Scientist: The starting design is a 68-residue minibinder against fasciclin from Oscillatoriales.

Target sequence: MDNLLNIVTHAGCFKTLLMALETASLVELLQAPGSYTILAPTDEAFVNIPANLINAWMEEIPKIKKIIRYHIILGDIRANDFLKLNVVETLEGSTIAVNTSNGIKVNDAKVIKADIIAENGVVHIIDKVLIPEGI

Starting binder: MPNFSPSTLRRLARINAEKKRAAREGDDAAAFRAHLRMKDIQKRTPGAPEMLFQQLLRLVDEYARAQQ

Here is the predicted structure of the unmutated complex.
């Protein structure tokens, strides 16, 4: 079974996310033992953000680290488990709102593909980048 | 329903405070270590492995708030 890094690397649609993980020095976390959930925005999800803003985040390491930590959730959360949750705490420390009334939404992002199982967690693909407060 | 003793809840609350402090400081290694320690306690507590880790976090937060 692949770890979280292998899944994100081999999917081919997470190039911007991978670059951000590398810049934030968080690639090793995706290989670490444990049980966590990655909310993974596709490259298409990044298209909605001005390129100069993405570049600015990459140049300010604390900013890109904060953004990436906001996509990492402690604990293995499967699609069906979101039904039991109103909020989830992220590695960044703040929370994401969960809405399951019409599919699964995490803040204003839709989960477009769920339950990609890794040996150390699960990946859910989302259609928008999650932005913590204070960015 | 998990049967956390008061001493286990106090230990989880202390570790969760460490995790929150590490997150505020941007110390990923410390936050991750605290996460793993809480996960280990969950695994070893009868009835607790069935709960979601995020539900454990909420329970611990509620416990800590009640102790103030």
């Amino acid at each position: 079974m692949d770890n979280l890094l292998n899944i994100v690397t081999h999917a081919g649609c997470f190039k911007t996310l991978l670059m951000a993980l590398e810049t934030a020095s968080l690639v090793e976390l995706l290989q670490a033992p444990g049980s966590y959930t990655i909310l993974a925005p596709t490259d298409e999800a990044f298209v909605n953000i001005p390129a100069n803003l993405i570049n600015a985040w990459m140049e300010e390491i604390p900013k890109i680290k904060k953004i990436i930590r906001y996509h990492i959730i402690l604990g293995d959360i499967r699609a069906n488990d979101f039904l039991k949750l109103n909020v989830v705490e992220t590695l960044e420390g703040s929370t994401i709102a969960v809405n399951t009334s019409n599919g699964i939404k995490v803040n204003d992002a839709k989960v477009i593909k769920a339950d990609i199982i890794a040996e150390n967690g699960v990946v859910h693909i989302i259609d928008k980048v999650l932005i913590p407060e204070g960015i | 329903m998990p049967n956390f003793s008061p001493s286990t809840l106090r230990r989880l609350a202390r570790i969760n405070a460490e995790k929150k402090r590490a997150a505020r400081e941007g110390d990923d290694a410390a936050a991750f270590r605290a996460h793993l320690r809480m996960k280990d306690i969950q695994k070893r507590t009868p009835g607790a492995p069935e709960m979601l880790f995020q539900q454990l976090l909420r329970l611990v937060d509620e416990y800590a708030r009640a102790q103030q």

How does it sit?

Colleague: Every structure and binding outcome here is a computed prediction, with no measurement behind it. On binder helix 1, K19 lies against target L74 and forms a salt bridge with E89. On helix 2, D28 pairs with target K65 and R69, while F32 covers target L29, A32 and Y36. The binder's loop residue L52 and helix 3 residue Q54 meet the patch around target L85. This design is our template until a step improves on it.

Scientist: What does F32V+Q54I do?

Colleague: Predicted affinity decreases. The smaller V32 only grazes target L29, Y36 and L74. Binder Q54 hydrogen-bonds to the backbone of target L74 and E89 and rests against I77, L85 and V88, whereas isoleucine, with no polar group, keeps only L85. Either swap could be responsible.

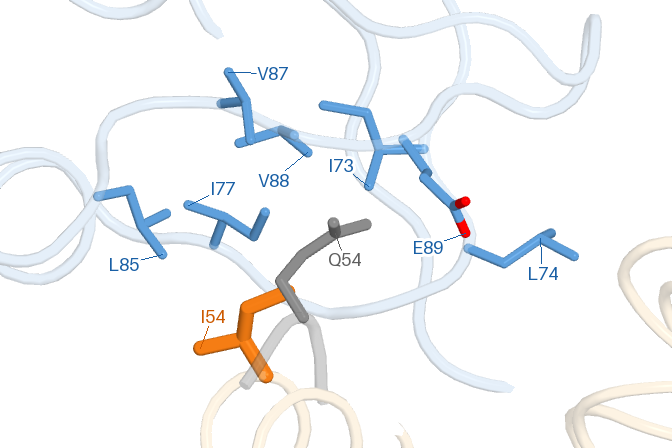
Q54I among target I73, L74, I77, L85, V87, V88 and E89, with the old side chain gray, the new one orange and the target's residues blue. In every panel, a dashed line is a polar contact in that particular model; the text goes by what most predictions agree on, which may be fewer bonds.

Scientist: And G26A+A31G?

Colleague: There is a large decrease in predicted affinity, and the binder has no reliable placement. In the template, loop residue G26 hydrogen-bonds through its backbone to target R69, and A31 on helix 2 skims target L91. Alanine may restrict the loop, or glycine may loosen the helix.

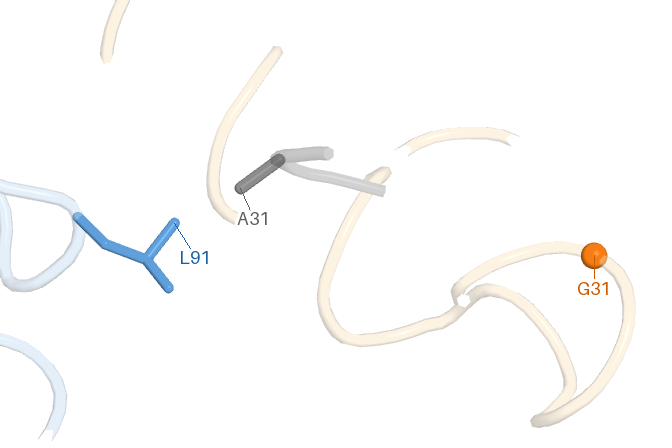
A31G beside target L91, with the variant laid onto the template's pose.

Scientist: How about L57Q, on helix 3?

Colleague: That swap decreases predicted affinity. Leucine leans on target E89, which glutamine hardly reaches. Binder D28 gains contact with target L91, but Q54 loses target L85 and its bond to the L74 backbone, so the cost may extend to a neighbour.

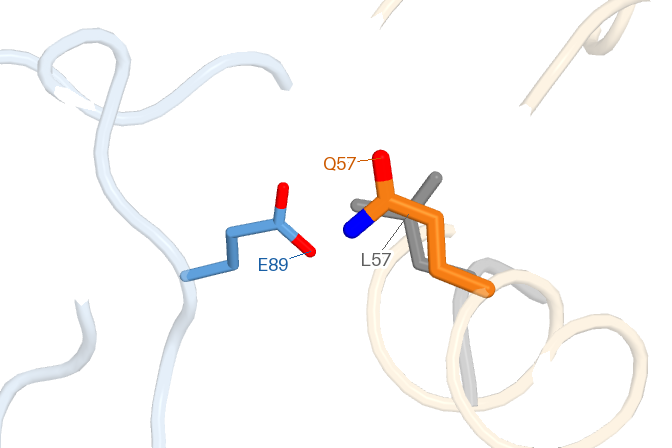
L57Q next to target E89.

Scientist: What happens with L52Q, in the loop before that helix?

Colleague: Predicted affinity decreases. Leucine nestles against target D81, K84 and L85. Glutamine instead touches I77 and hydrogen-bonds to D81 and the backbone of D76. Binder A23 and L57 gain contacts too, yet these additions apparently cannot replace leucine's nonpolar fit.

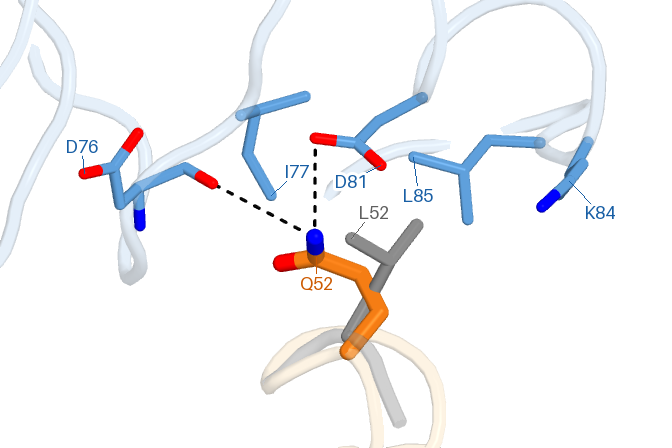
L52Q with target D76, I77, D81, K84 and L85.

Scientist: What about Q54H?

Colleague: Predicted affinity decreases sharply, and no dependable pose emerges. Histidine can form hydrogen bonds, but its rigid ring probably cannot present them to the target backbone as glutamine's amide does.

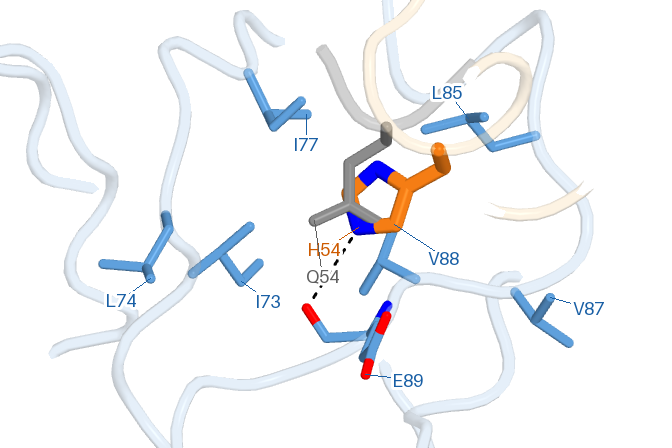
Q54H amid target I73, L74, I77, L85, V87, V88 and E89.

Scientist: How does K39S+L52S fare?

Colleague: It brings a large decrease in predicted affinity, leaving the binder's position uncertain. K39 on helix 2 only brushes target S35, so I suspect the loss of leucine's contact with target D81, K84 and L85. That fits L52Q, though this step doesn't separate the two swaps.

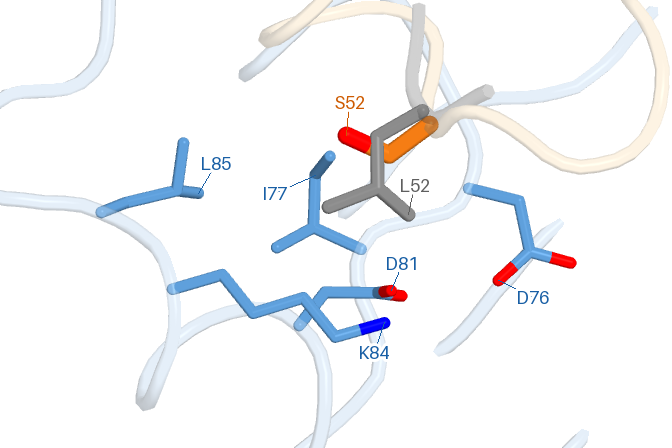
L52S near target D76, I77, D81, K84 and L85.

Scientist: And F32R, on helix 2?

Colleague: Predicted affinity increases. Arginine's long chain retains phenylalanine's contacts with target L29, A32 and Y36 and adds P33, while forming hydrogen bonds to Y36 and the P33 backbone. Binder K39 also settles against target S35. Adding polar bonds while preserving the packing probably explains the gain. F32R enters the template.

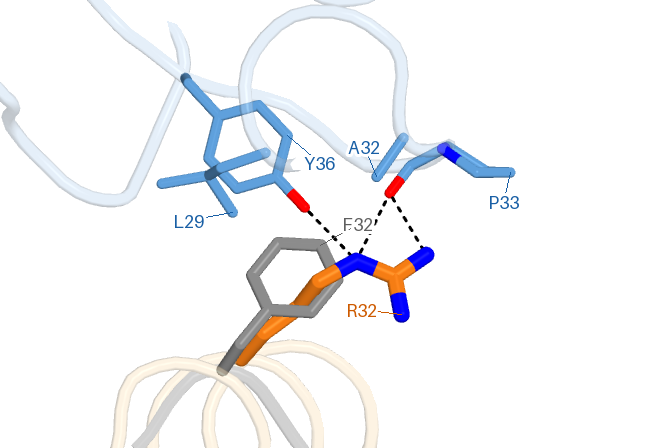
F32R with target L29, A32, P33 and Y36.

Scientist: What does D28Y do, one turn away?

Colleague: It increases predicted affinity. In this template, aspartate touches target L26 and forms a salt bridge with R69. Tyrosine hydrogen-bonds to R69 and spreads its ring over target L26, L29 and L91, a greasy patch that likely suits it better than a charge.

The surroundings shift too. Binder A23 takes over from G26 in bonding to target R69 and meets L91, binder K20 reaches target G93, and binder R32 leaves target L29 and A32. The template now carries D28Y+F32R.

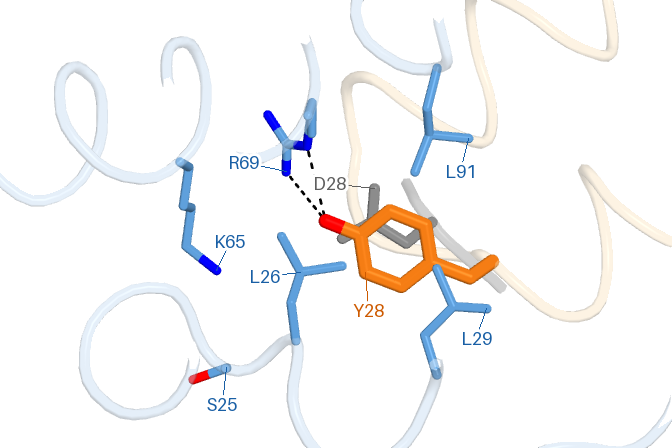
D28Y among target S25, L26, L29, K65, R69 and L91.

Scientist: And H35Y, farther along helix 2?

Colleague: Predicted affinity is essentially unchanged. Both rings rest on target L74. Tyrosine adds G75, but binder K20 loses target G93, perhaps an even trade. The template keeps H35.

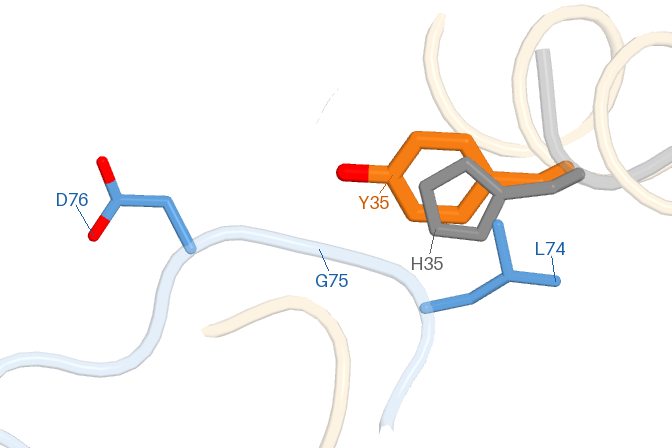
H35Y beside target L74, G75 and D76.

Scientist: What comes of L57I?

Colleague: A decrease in predicted affinity. Both side chains lie against target E89, so the contacts don't explain it. Isoleucine branches nearer the backbone and may suit helix 3 less well.

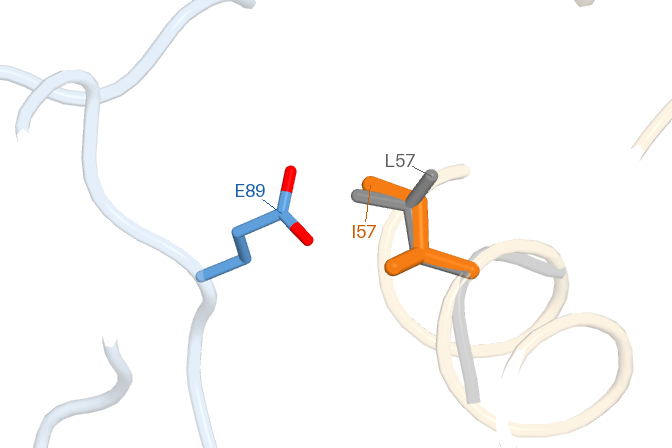
L57I alongside target E89.

Scientist: How about K19E+K20P, on helix 1?

Colleague: Predicted affinity decreases greatly, with no trustworthy pose. Both lysines form salt bridges with target E89, and they also touch target L74 and G93, respectively. Glutamate would be expected to repel E89, while proline removes a positive charge and tends to break helices. Either could account for the loss.

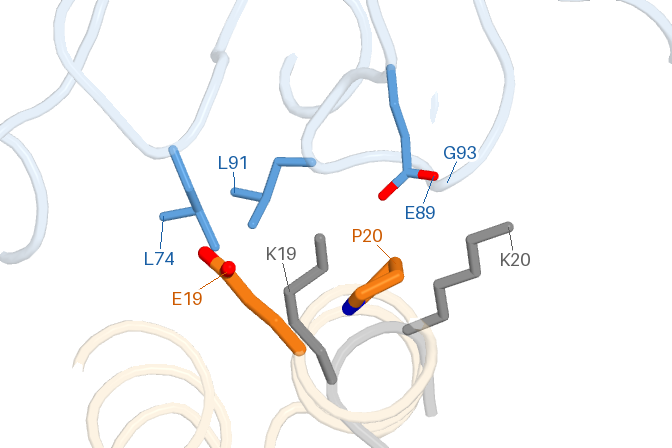
K19E+K20P laid onto the template's pose, with target L74, E89, L91 and G93.

Scientist: What does Q54Y give?

Colleague: A steep decrease in predicted affinity, and the binder cannot be placed with confidence. The template's glutamine fits against target I77, L85 and V88 and bonds to the E89 backbone. Tyrosine is probably too bulky to do the same.

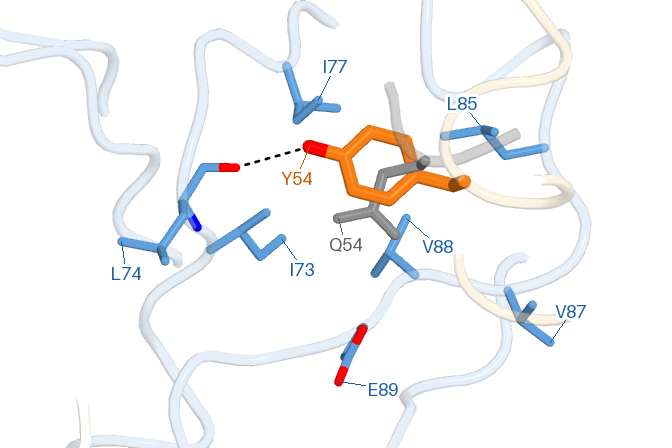
Q54Y among target I73, L74, I77, L85, V87, V88 and E89.

Scientist: And Q54R?

Colleague: Again predicted affinity decreases sharply, and the pose is unresolved. Arginine is flexible and donates hydrogen bonds, but it would bring a longer, charged chain among those hydrophobic residues. This site seems to need both glutamine's size and its neutral amide.

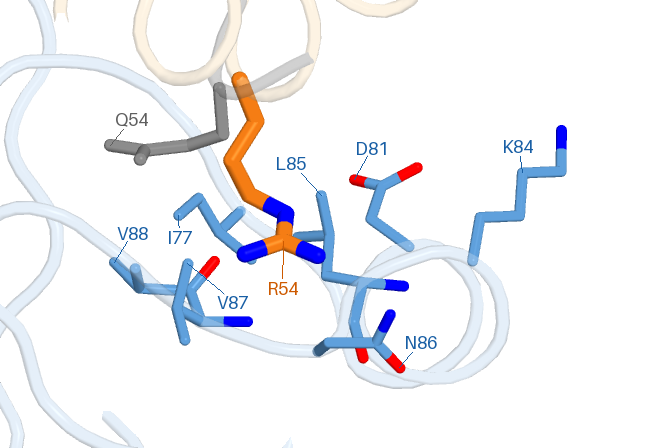
Q54R laid onto the template's pose, with target I77, D81, K84, L85, N86, V87 and V88.

Scientist: What happens with R24Y, on helix 1?

Colleague: The swap decreases predicted affinity. Arginine makes only glancing contact with target R69. Y24 hydrogen-bonds to it, but through the backbone, which needs no aromatic ring. Binder K20 loses target G93, though that also happens harmlessly with H35Y, so the cause is unclear.

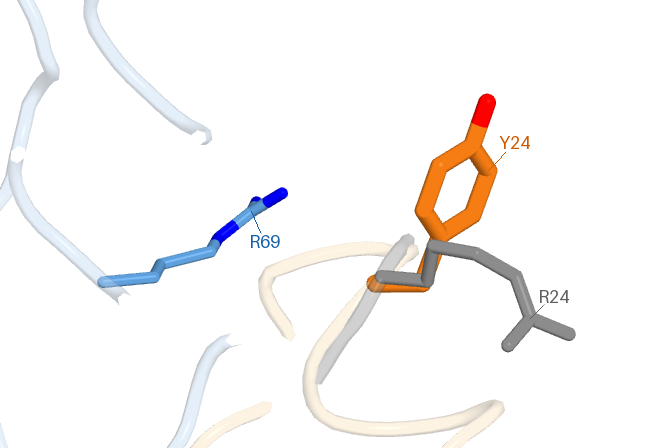
R24Y near target R69.

Scientist: How does K20R+R32F fare?

Colleague: With this pair, predicted affinity increases. R20 preserves lysine's salt bridge to target E89 but gives up its packing against E89 and G93. Binder R32, by now touching and bonding to just target P33, reverts to phenylalanine, which lies along target G34, S35 and Y36. The preference at 32 may have changed with Y28 nearby, but neither swap can be credited alone. Both enter the template.

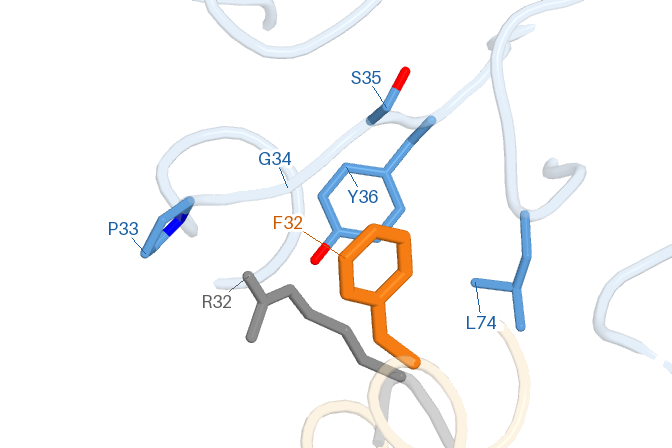
R32F with target P33, G34, S35, Y36 and L74.

Scientist: And R24K+A31P?

Colleague: Predicted affinity decreases by a wide margin. Binder R24 only skims target R69, and lysine finds no lasting partner. Binder A31 grazes target L74, whereas proline presses on L91. Binder A23 and Y28 lose L91, and K19 loses L74, although Y28 gains packing with target K65 and R69, and F32 with target L29. Proline may distort helix 2, but its effect isn't isolated.

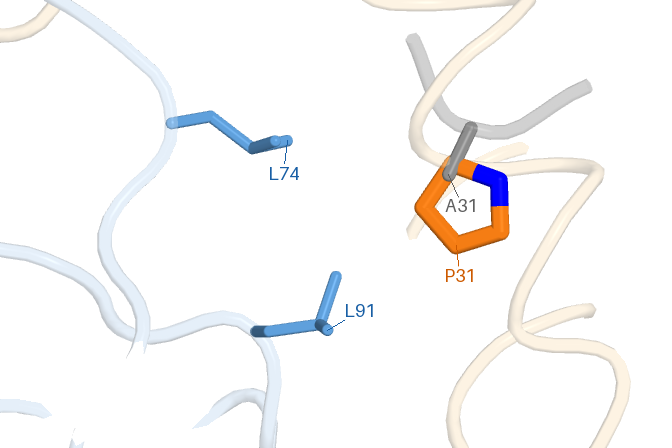
A31P beside target L74 and L91.

Scientist: Which design is best overall?

Colleague: The current template, which differs from the start by K20R+D28Y. Its predicted affinity shows a large increase over the start, and its interface is confidently modelled.

Final binder: MPNFSPSTLRRLARINAEKRRAAREGDYAAAFRAHLRMKDIQKRTPGAPEMLFQQLLRLVDEYARAQQ

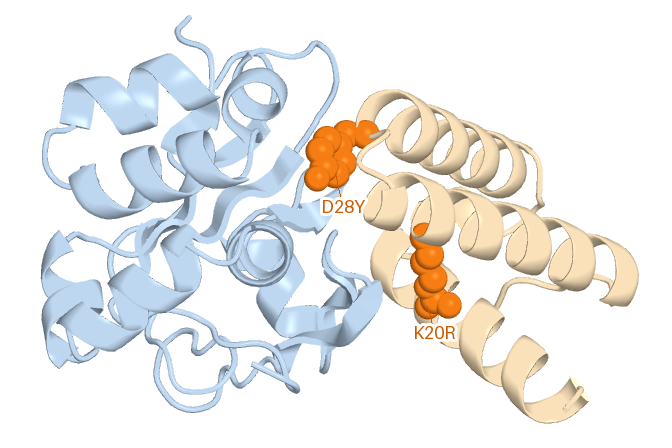
The final complex, with the target pale blue, the binder pale orange and the changed side chains, R20 and Y28, as orange spheres.

Scientist: So what does this target want from a binder?

Colleague: The predictions favor tyrosine at binder position 28, covering target L26 and L91 while bonding to R69, and positive side chains at 19 and 20 facing target E89. They favor glutamine at 54 to reach the target backbone, leucine at 52 against target K84 and L85, and leucine at 57 against E89. Position 32 appears to want a large side chain near target Y36, arginine or phenylalanine depending on context, while 35 accepts histidine or tyrosine over target L74.

They argue against rings or arginine at 54, polar replacements for those leucines, isoleucine at 57 and tyrosine at 24. Proline or glycine within helices and an acid at 19 also look unfavorable, though that evidence comes only from paired swaps.